# Two Helices on BasR: Reading an Interface One Substitution at a Time

Picture the surface first. A run of the target, W89, P90, S91, P92 and F93, offers aromatic rings, prolines and exposed backbone. Beside it lies an acidic patch, E11, D12 and D57, with D16 close by. Further out sit N64, D67 and K97, a polar and charged edge. The binder covers all of this with two helices joined by a short loop.

The target is BasR, a DNA-binding transcriptional regulator from Roseovarius, and the sequence shown may be only one of its domains. It belongs to the response regulators, proteins typically switched on by phosphorylation of an aspartate.

Target, BasR: MTRQLRCLVIEDSQHDQLMIKRAIASAGVDAAVDVADTLDEARHFLTAKRYSIILCDNSLPDGNGADFAQELADEPKYRNTSIVIVSGWPSPFMWAKAKAAGLRVIDKNDQPQAKLSQVFKRRSRTVGQTHAS

The binder is a 67-residue minibinder. Helix 1 lays L10, R11, Q14, N18, I21 and M22 along the W89 to F93 stretch. Helix 2 runs from V30 past F93 and S91 towards the acidic patch, ending near H15 and D16.

Starting binder: SILKKLKEMLRRIQKFVNKLIMKVGPTEEVEKIDRKIQRALHKADKKIDELEEEEEEEEEEEEEENN

The two are predicted to dock like this:
Amino acid sequence: MTRQLRCLVIEDSQHDQLMIKRAIASAGVDAAVDVADTLDEARHFLTAKRYSIILCDNSLPDGNGADFAQELADEPKYRNTSIVIVSGWPSPFMWAKAKAAGLRVIDKNDQPQAKLSQVFKRRSRTVGQTHAS
Amino acid sequence: SILKKLKEMLRRIQKFVNKLIMKVGPTEEVEKIDRKIQRALHKADKKIDELEEEEEEEEEEEEEENN
């Protein structure tokens, strides 16, 4: 039986928030979604709740999302959380930082719905899977 | 539409900047410039999205008044 995933979307664009919600719906995964428009709001959510997936835009009004995602990835608390950078404006620096931190990047301009759907489908299998070997 | 053409121009600017970064190489100074450019592109793209939504809203209101 699949448990509901909880996802934090850190994104200040309503257009892109909607795209992400549509990708979750198309994945057929039962997921609760919280939205933070800023990094400060994201920290508030993270203090109050635990998340299976964090999707973080790279450019936010109050800072750089890749730096924030790296900060989270370095904390043992988020060891089992899927942290993904979702960017409409990826650059070589952002790619290098994400690779060094072991973070996945989804380019909003390169099949974002399919790639996002894969993230949720894969995480749903991991959370709900009973290992019987 | 003009807003779609502006978005295409932003994508061309992004690709050009990324090619220059690949030629110049990674330094702290180039990274600071890259971050400023990517933030400006993000803000412009978000503003264009907002303008497109306002145009759609105005068109729906005009259609309702005429019907």

Nobody has measured binding here; structures and effects alike come from a structure prediction model. Each mutant is compared with the incumbent, the best design so far, and replaces it only if predicted to be better.

## H42K

The short version for H42K: likely better binding, and by a large margin. Position 42 is on the binder's helix 2, facing the acidic patch. H42 hydrogen-bonds to D12 and to the backbone of S59. K42 keeps the S59 backbone bond and forms salt bridges with E11, D12 and D57, despite sitting near the like-charged K108. The probable reason is charge: a lysine is positive where a histidine is mostly neutral, and three acids surround it. K42 is carried forward.

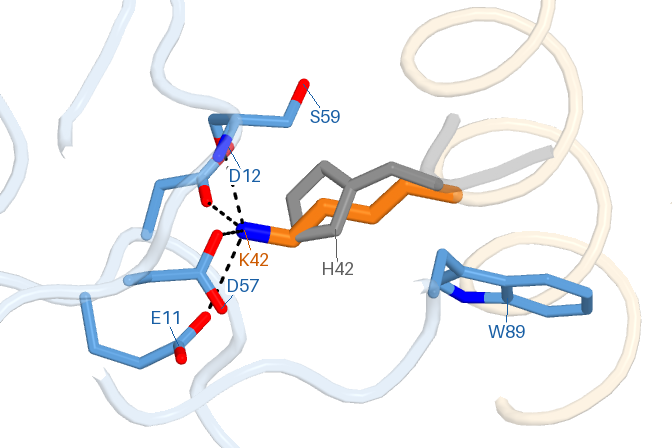
Close-up of H42K, old side chain gray, new one orange, with target residues E11, D12, D57, S59 and W89 in blue. Only one of the repeated predictions is pictured each time, with dashes for its possible hydrogen bonds; a bond that most other predictions lack is treated as absent in the text.

## D34I/D49E

The D34I/D49E mutant looks like a worse binder than the incumbent, by prediction. Both positions are on helix 2. D34 hydrogen-bonds to the target's S91 and packs against F93; I34 keeps only the F93 contact. At the far end, E49 still touches H15, as D49 does, and sits near the like-charged D16. Losing a polar partner for S91 may contribute, but the two substitutions arrive together and the blame can't be divided. The incumbent stays.

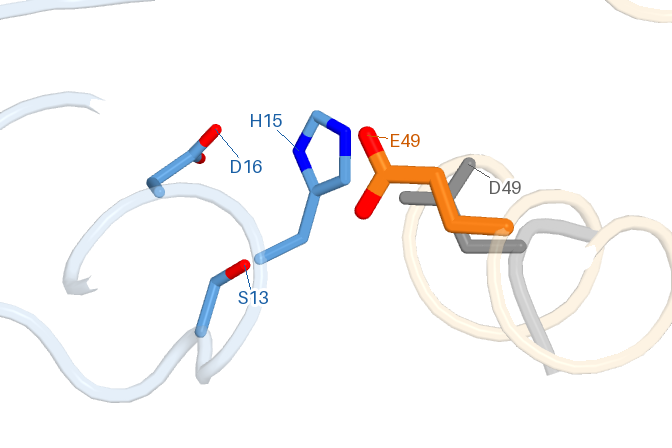
Close-up of D49E, with target residues S13, H15 and D16.

## R35W

R35W, within the binding region of the binder, is predicted to disfavor binding to the target. R35, on helix 2, reaches the polar edge: it packs on N64 and pairs with D67, with K97 nearby. W35 gives up the salt bridge and spreads over N58, S59, G63 and N64 instead. So contact is not lost so much as changed in kind. My inference is that a large, mostly nonpolar ring suits these polar neighbors poorly. The incumbent stays.

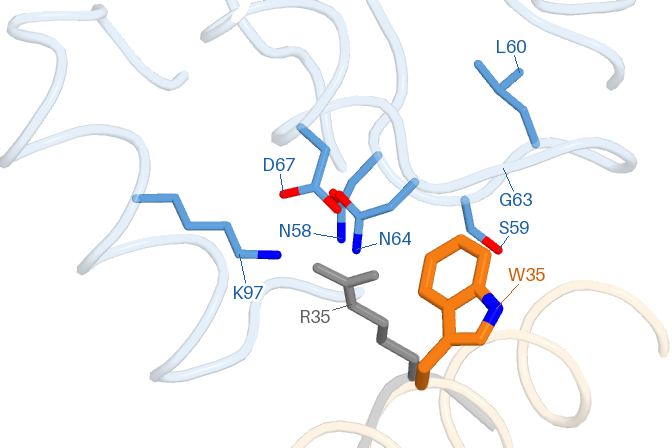
Close-up of R35W, with target residues N58, S59, L60, G63, N64, D67 and K97.

## P26D

Consider P26D, in the loop between the helices. Relative to the incumbent, predicted affinity is neither raised nor lowered. P26 rests against the target's F93, and so does D26. An acid gains nothing obvious from an aromatic ring, yet the model registers no penalty. Perhaps the original proline contributes little to begin with. The incumbent stays.

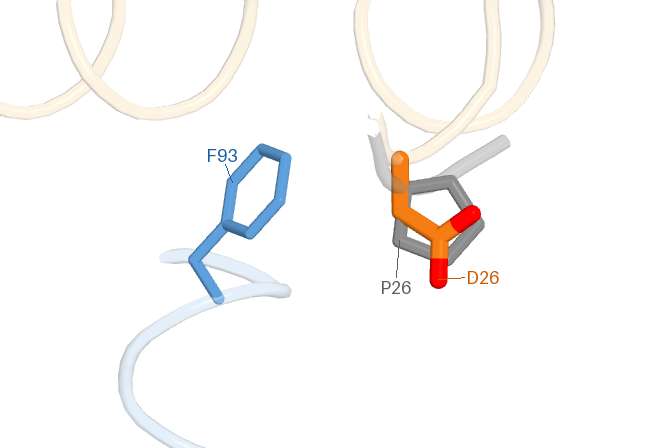
Close-up of P26D, with target residue F93.

## R11N/K46R

R11N/K46R on the binder: predicted binding down vs. the incumbent. R11, on helix 1, hydrogen-bonds to N109 and to the backbone of G88, and lies along W89. N11 is shorter, loses both hydrogen bonds and keeps only a marginal touch on W89. On helix 2, R46 retains K46's salt bridge with D12 and its contact with S13. The lost contacts are at position 11, which makes it the natural suspect, but this pair alone can't convict it. The incumbent stays.

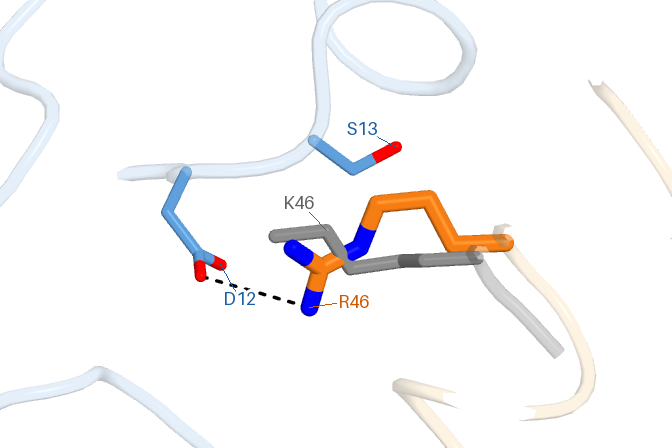
Close-up of K46R, with target residues D12 and S13.

## N18Y

The short version for N18Y: likely worse binding. N18 is on helix 1, bonding to the backbone of P90 and packing on P92. On paper Y18 does more: it keeps the P90 backbone bond, adds one to the S91 backbone, and touches P90, S91 and P92. The contacts therefore don't explain the result. One possibility is that the bulkier ring is costly to accommodate in a way a contact list doesn't show. The incumbent stays.

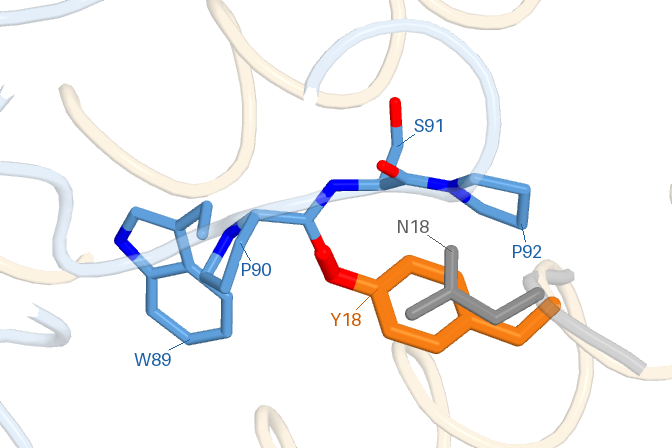
Close-up of N18Y, with target residues W89, P90, S91 and P92.

## P26F/D49H

The P26F/D49H mutant looks like a better binder than the incumbent, by prediction. In the loop, P26 touches only F93, while F26 reaches P92, F93 and A96. At the end of helix 2, H49 holds on to H15 just as D49 does, without a full negative charge near D16. A larger aromatic side chain against a nonpolar patch is a plausible source of the gain, and so is removing the acid; the pair doesn't say which matters. Both substitutions are carried forward, alongside K42.

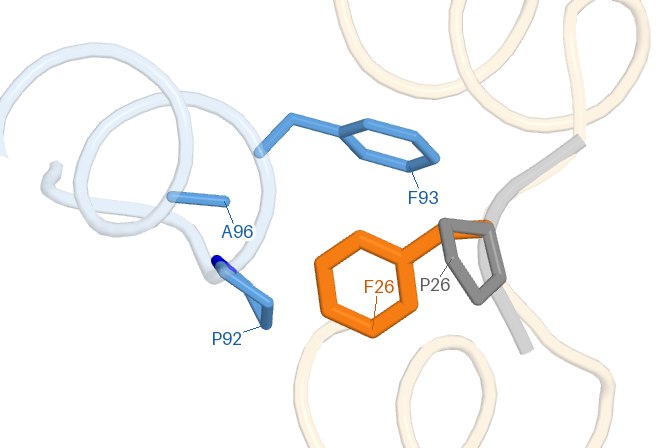
Close-up of P26F, with target residues P92, F93 and A96.

## K42H/K46R

K42H/K46R, within the binding region of the binder, is predicted to disfavor binding to the target. This mutant puts the original histidine back at 42 and swaps one positive residue for another at 46. H42 loses the salt bridges with E11, D12 and D57, keeping a hydrogen bond to D12 and contact with S59. R46 still pairs with D12 but drops the hydrogen bond to its backbone. The loss at 42 agrees with what H42K shows on its own, though any share owed to K46R remains unknown. The incumbent stays.

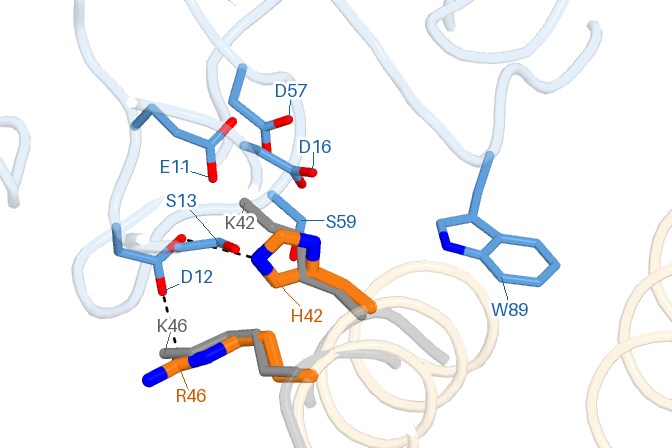
Close-up of K42H/K46R, with target residues E11, D12, S13, D16, D57, S59 and W89.

## D45S

Consider D45S, on helix 2. Relative to the incumbent, predicted affinity is neither raised nor lowered. D45 packs on W89 and sits near D16, acid beside acid. S45 keeps the W89 contact and removes the like charge. One might hope for relief, but none registers, so that repulsion is probably weak. The incumbent stays.

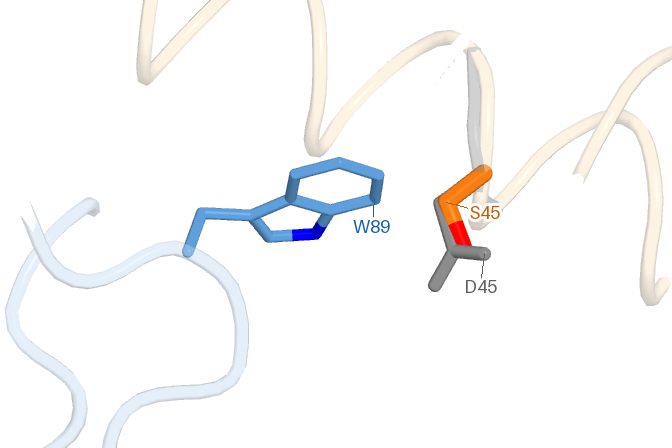
Close-up of D45S, with target residue W89.

## N18L/R35K

N18L/R35K on the binder: predicted binding down vs. the incumbent. L18 still packs on P92 but can't hydrogen-bond through its side chain, so the link to the P90 backbone goes. K35 keeps everything listed for R35: contact with N64, the salt bridge with D67 and the nearness to K97. The visible loss is at 18, and an exposed backbone left without its polar partner is a reasonable explanation, though the pair doesn't prove it. The incumbent stays.

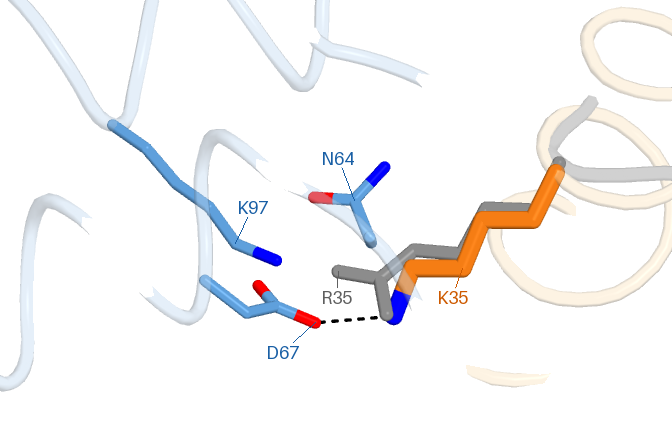
Close-up of R35K, with target residues N64, D67 and K97.

## R35Q/E59T

The short version for R35Q/E59T: likely no change. Q35 keeps its contact with N64 but, being uncharged, gives up the salt bridge with D67. Meanwhile the binder's E31 now pairs with K97, which may offset some of that loss. Position 59 lies far along helix 2 and makes no lasting contact with the target, as either residue. The incumbent stays.

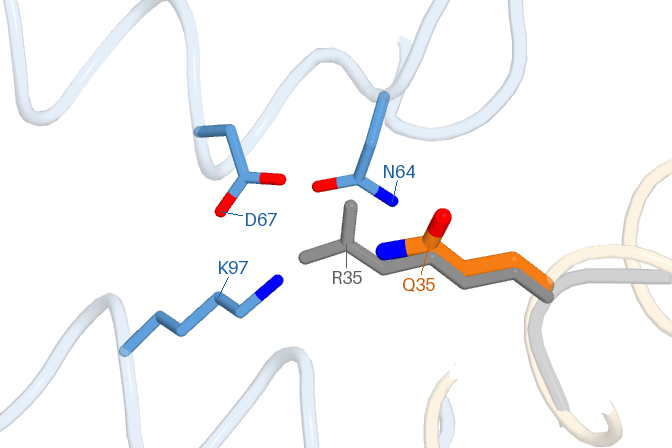
Close-up of R35Q, with target residues N64, D67 and K97.

## F26M/E31K

The F26M/E31K mutant looks like neither a better nor a worse binder than the incumbent, by prediction. M26 keeps P92 and F93 but lets go of A96. K31, at the start of helix 2, packs on F93 as E31 does, despite the reversed charge. Methionine is also nonpolar and sizeable, which probably helps it stand in for phenylalanine. The incumbent stays.

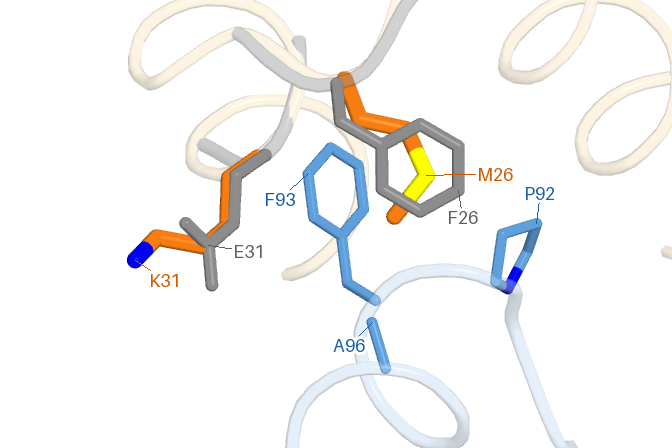
Close-up of F26M/E31K, with target residues P92, F93 and A96.

## F26M

F26M, within the binding region of the binder, is predicted to have a neutral influence on binding to the target. Here the loop substitution stands alone, with the same contacts: P92 and F93 kept, A96 lost. So the touch on A96 appears dispensable, and an aromatic ring doesn't seem essential at 26. The incumbent stays.

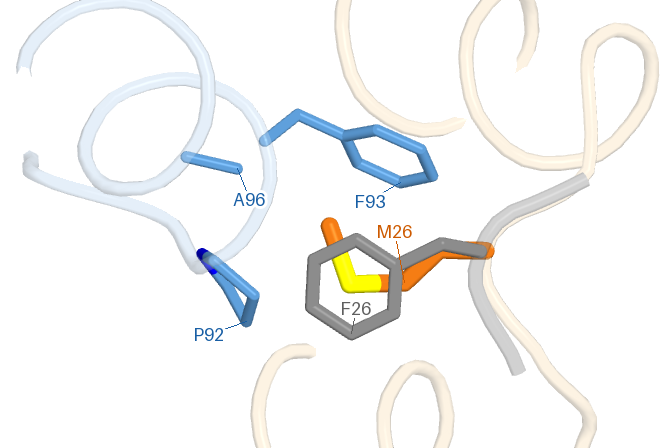
Close-up of F26M, with target residues P92, F93 and A96.

## N18R

Consider N18R, on helix 1. Relative to the incumbent, predicted affinity is lowered. R18 packs on P92, but the hydrogen bond to the P90 backbone disappears. Arginine is polar, so polarity alone doesn't satisfy this spot; its length and charge are probably a poor match for a place where the compact asparagine fits. The incumbent stays.

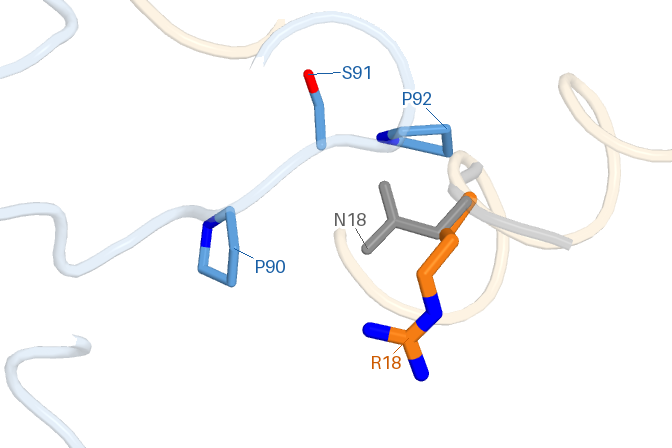
Close-up of N18R, with target residues P90, S91 and P92.

## R35Q

R35Q on the binder: predicted binding flat vs. the incumbent. Now the glutamine is tested by itself. Again it keeps N64 and loses D67, and again E31 pairs with K97. The salt bridge at 35 therefore looks expendable in this setting, perhaps because a polar side chain of moderate size is enough beside N64. The incumbent stays.

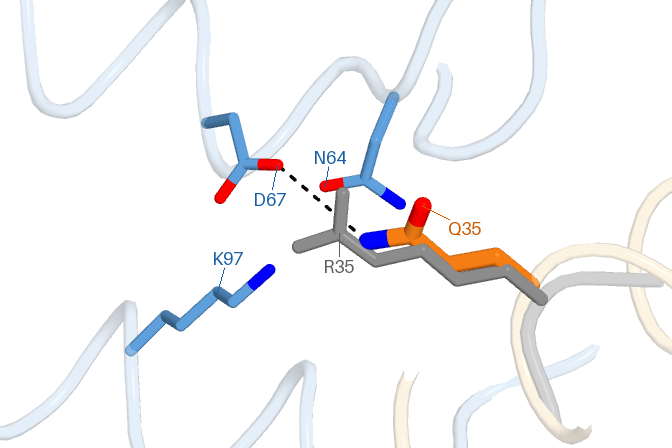
Close-up of R35Q, with target residues N64, D67 and K97.

## K46Y

The short version for K46Y: likely no change. K46, on helix 2, pairs with D12, bonds to its backbone and packs on S13. Y46 abandons all of that and packs on H15. Losing a salt bridge at no predicted cost is surprising; K42 still supplies positive charge to the acidic patch, which may be why. The incumbent stays.

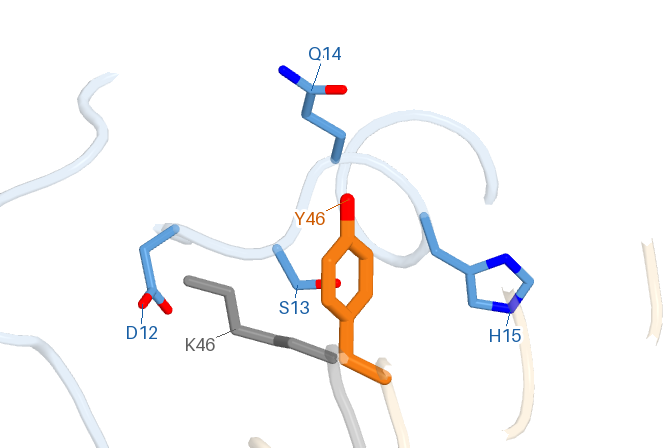
Close-up of K46Y, with target residues D12, S13, Q14 and H15.

## Q14I

The Q14I mutant looks like a worse binder than the incumbent, by prediction. Q14, on helix 1, packs on W89 and hydrogen-bonds to the backbone of P90. I14 keeps the tryptophan but can't make the bond, and R11 loses its own bond to the G88 backbone. The likely reason is that a purely nonpolar side chain leaves this exposed backbone unsatisfied. The incumbent stays.

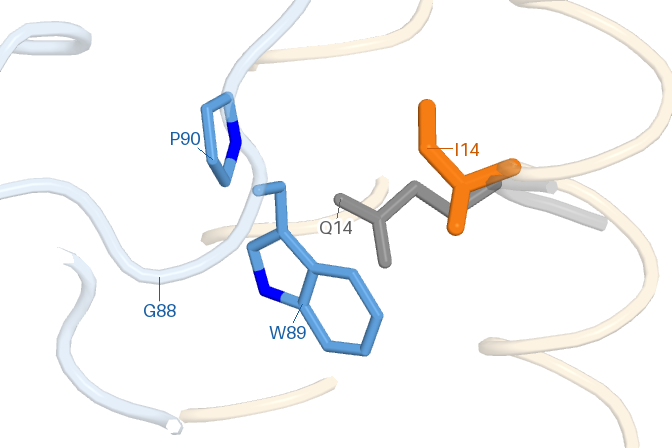
Close-up of Q14I, with target residues G88, W89 and P90.

## The Design That Stands

The overall best is the starting binder with H42K, P26F and D49H, predicted to be far better than where it began, with a confidently modelled interface.

Best design: SILKKLKEMLRRIQKFVNKLIMKVGFTEEVEKIDRKIQRALKKADKKIHELEEEEEEEEEEEEEENN

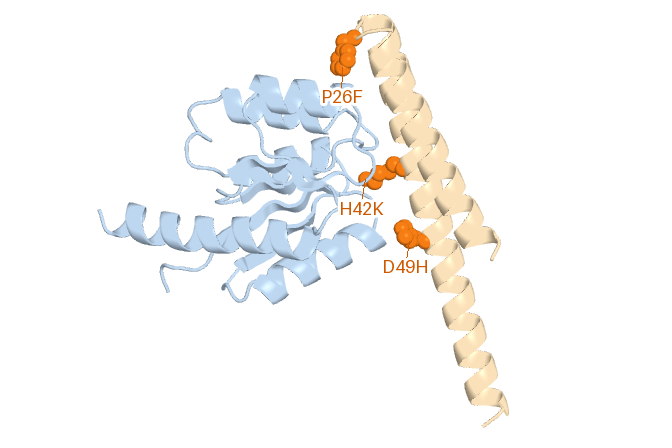
The whole final complex, target pale blue and binder pale orange, with the side chains that differ from the start as orange spheres.

## What This Target Wants from a Binder

The predictions favor a positive residue at 42, where lysine meets E11, D12 and D57; this is the clearest lesson. They also favor small or medium polar side chains on helix 1 facing the P90 backbone. N18 outperforms tyrosine and arginine, and leucine fares badly in a pair; Q14 outperforms isoleucine. Extra contacts at 18 don't guarantee a gain.

Against P92 and F93, a sizeable nonpolar residue at 26 is a sensible choice: phenylalanine and methionine look equivalent, though phenylalanine's advantage over proline is seen only together with D49H. Keeping R11 and D34 is prudent, since changes there accompany losses, but neither is tested alone.

Some positions are forgiving. Glutamine serves at 35, while tryptophan is best avoided. Serine serves at 45, and tyrosine at 46 while K42 is in place. So spend the effort on charge at the acidic patch and on polar partners for the exposed backbone, and be wary of trading either for bulk or grease.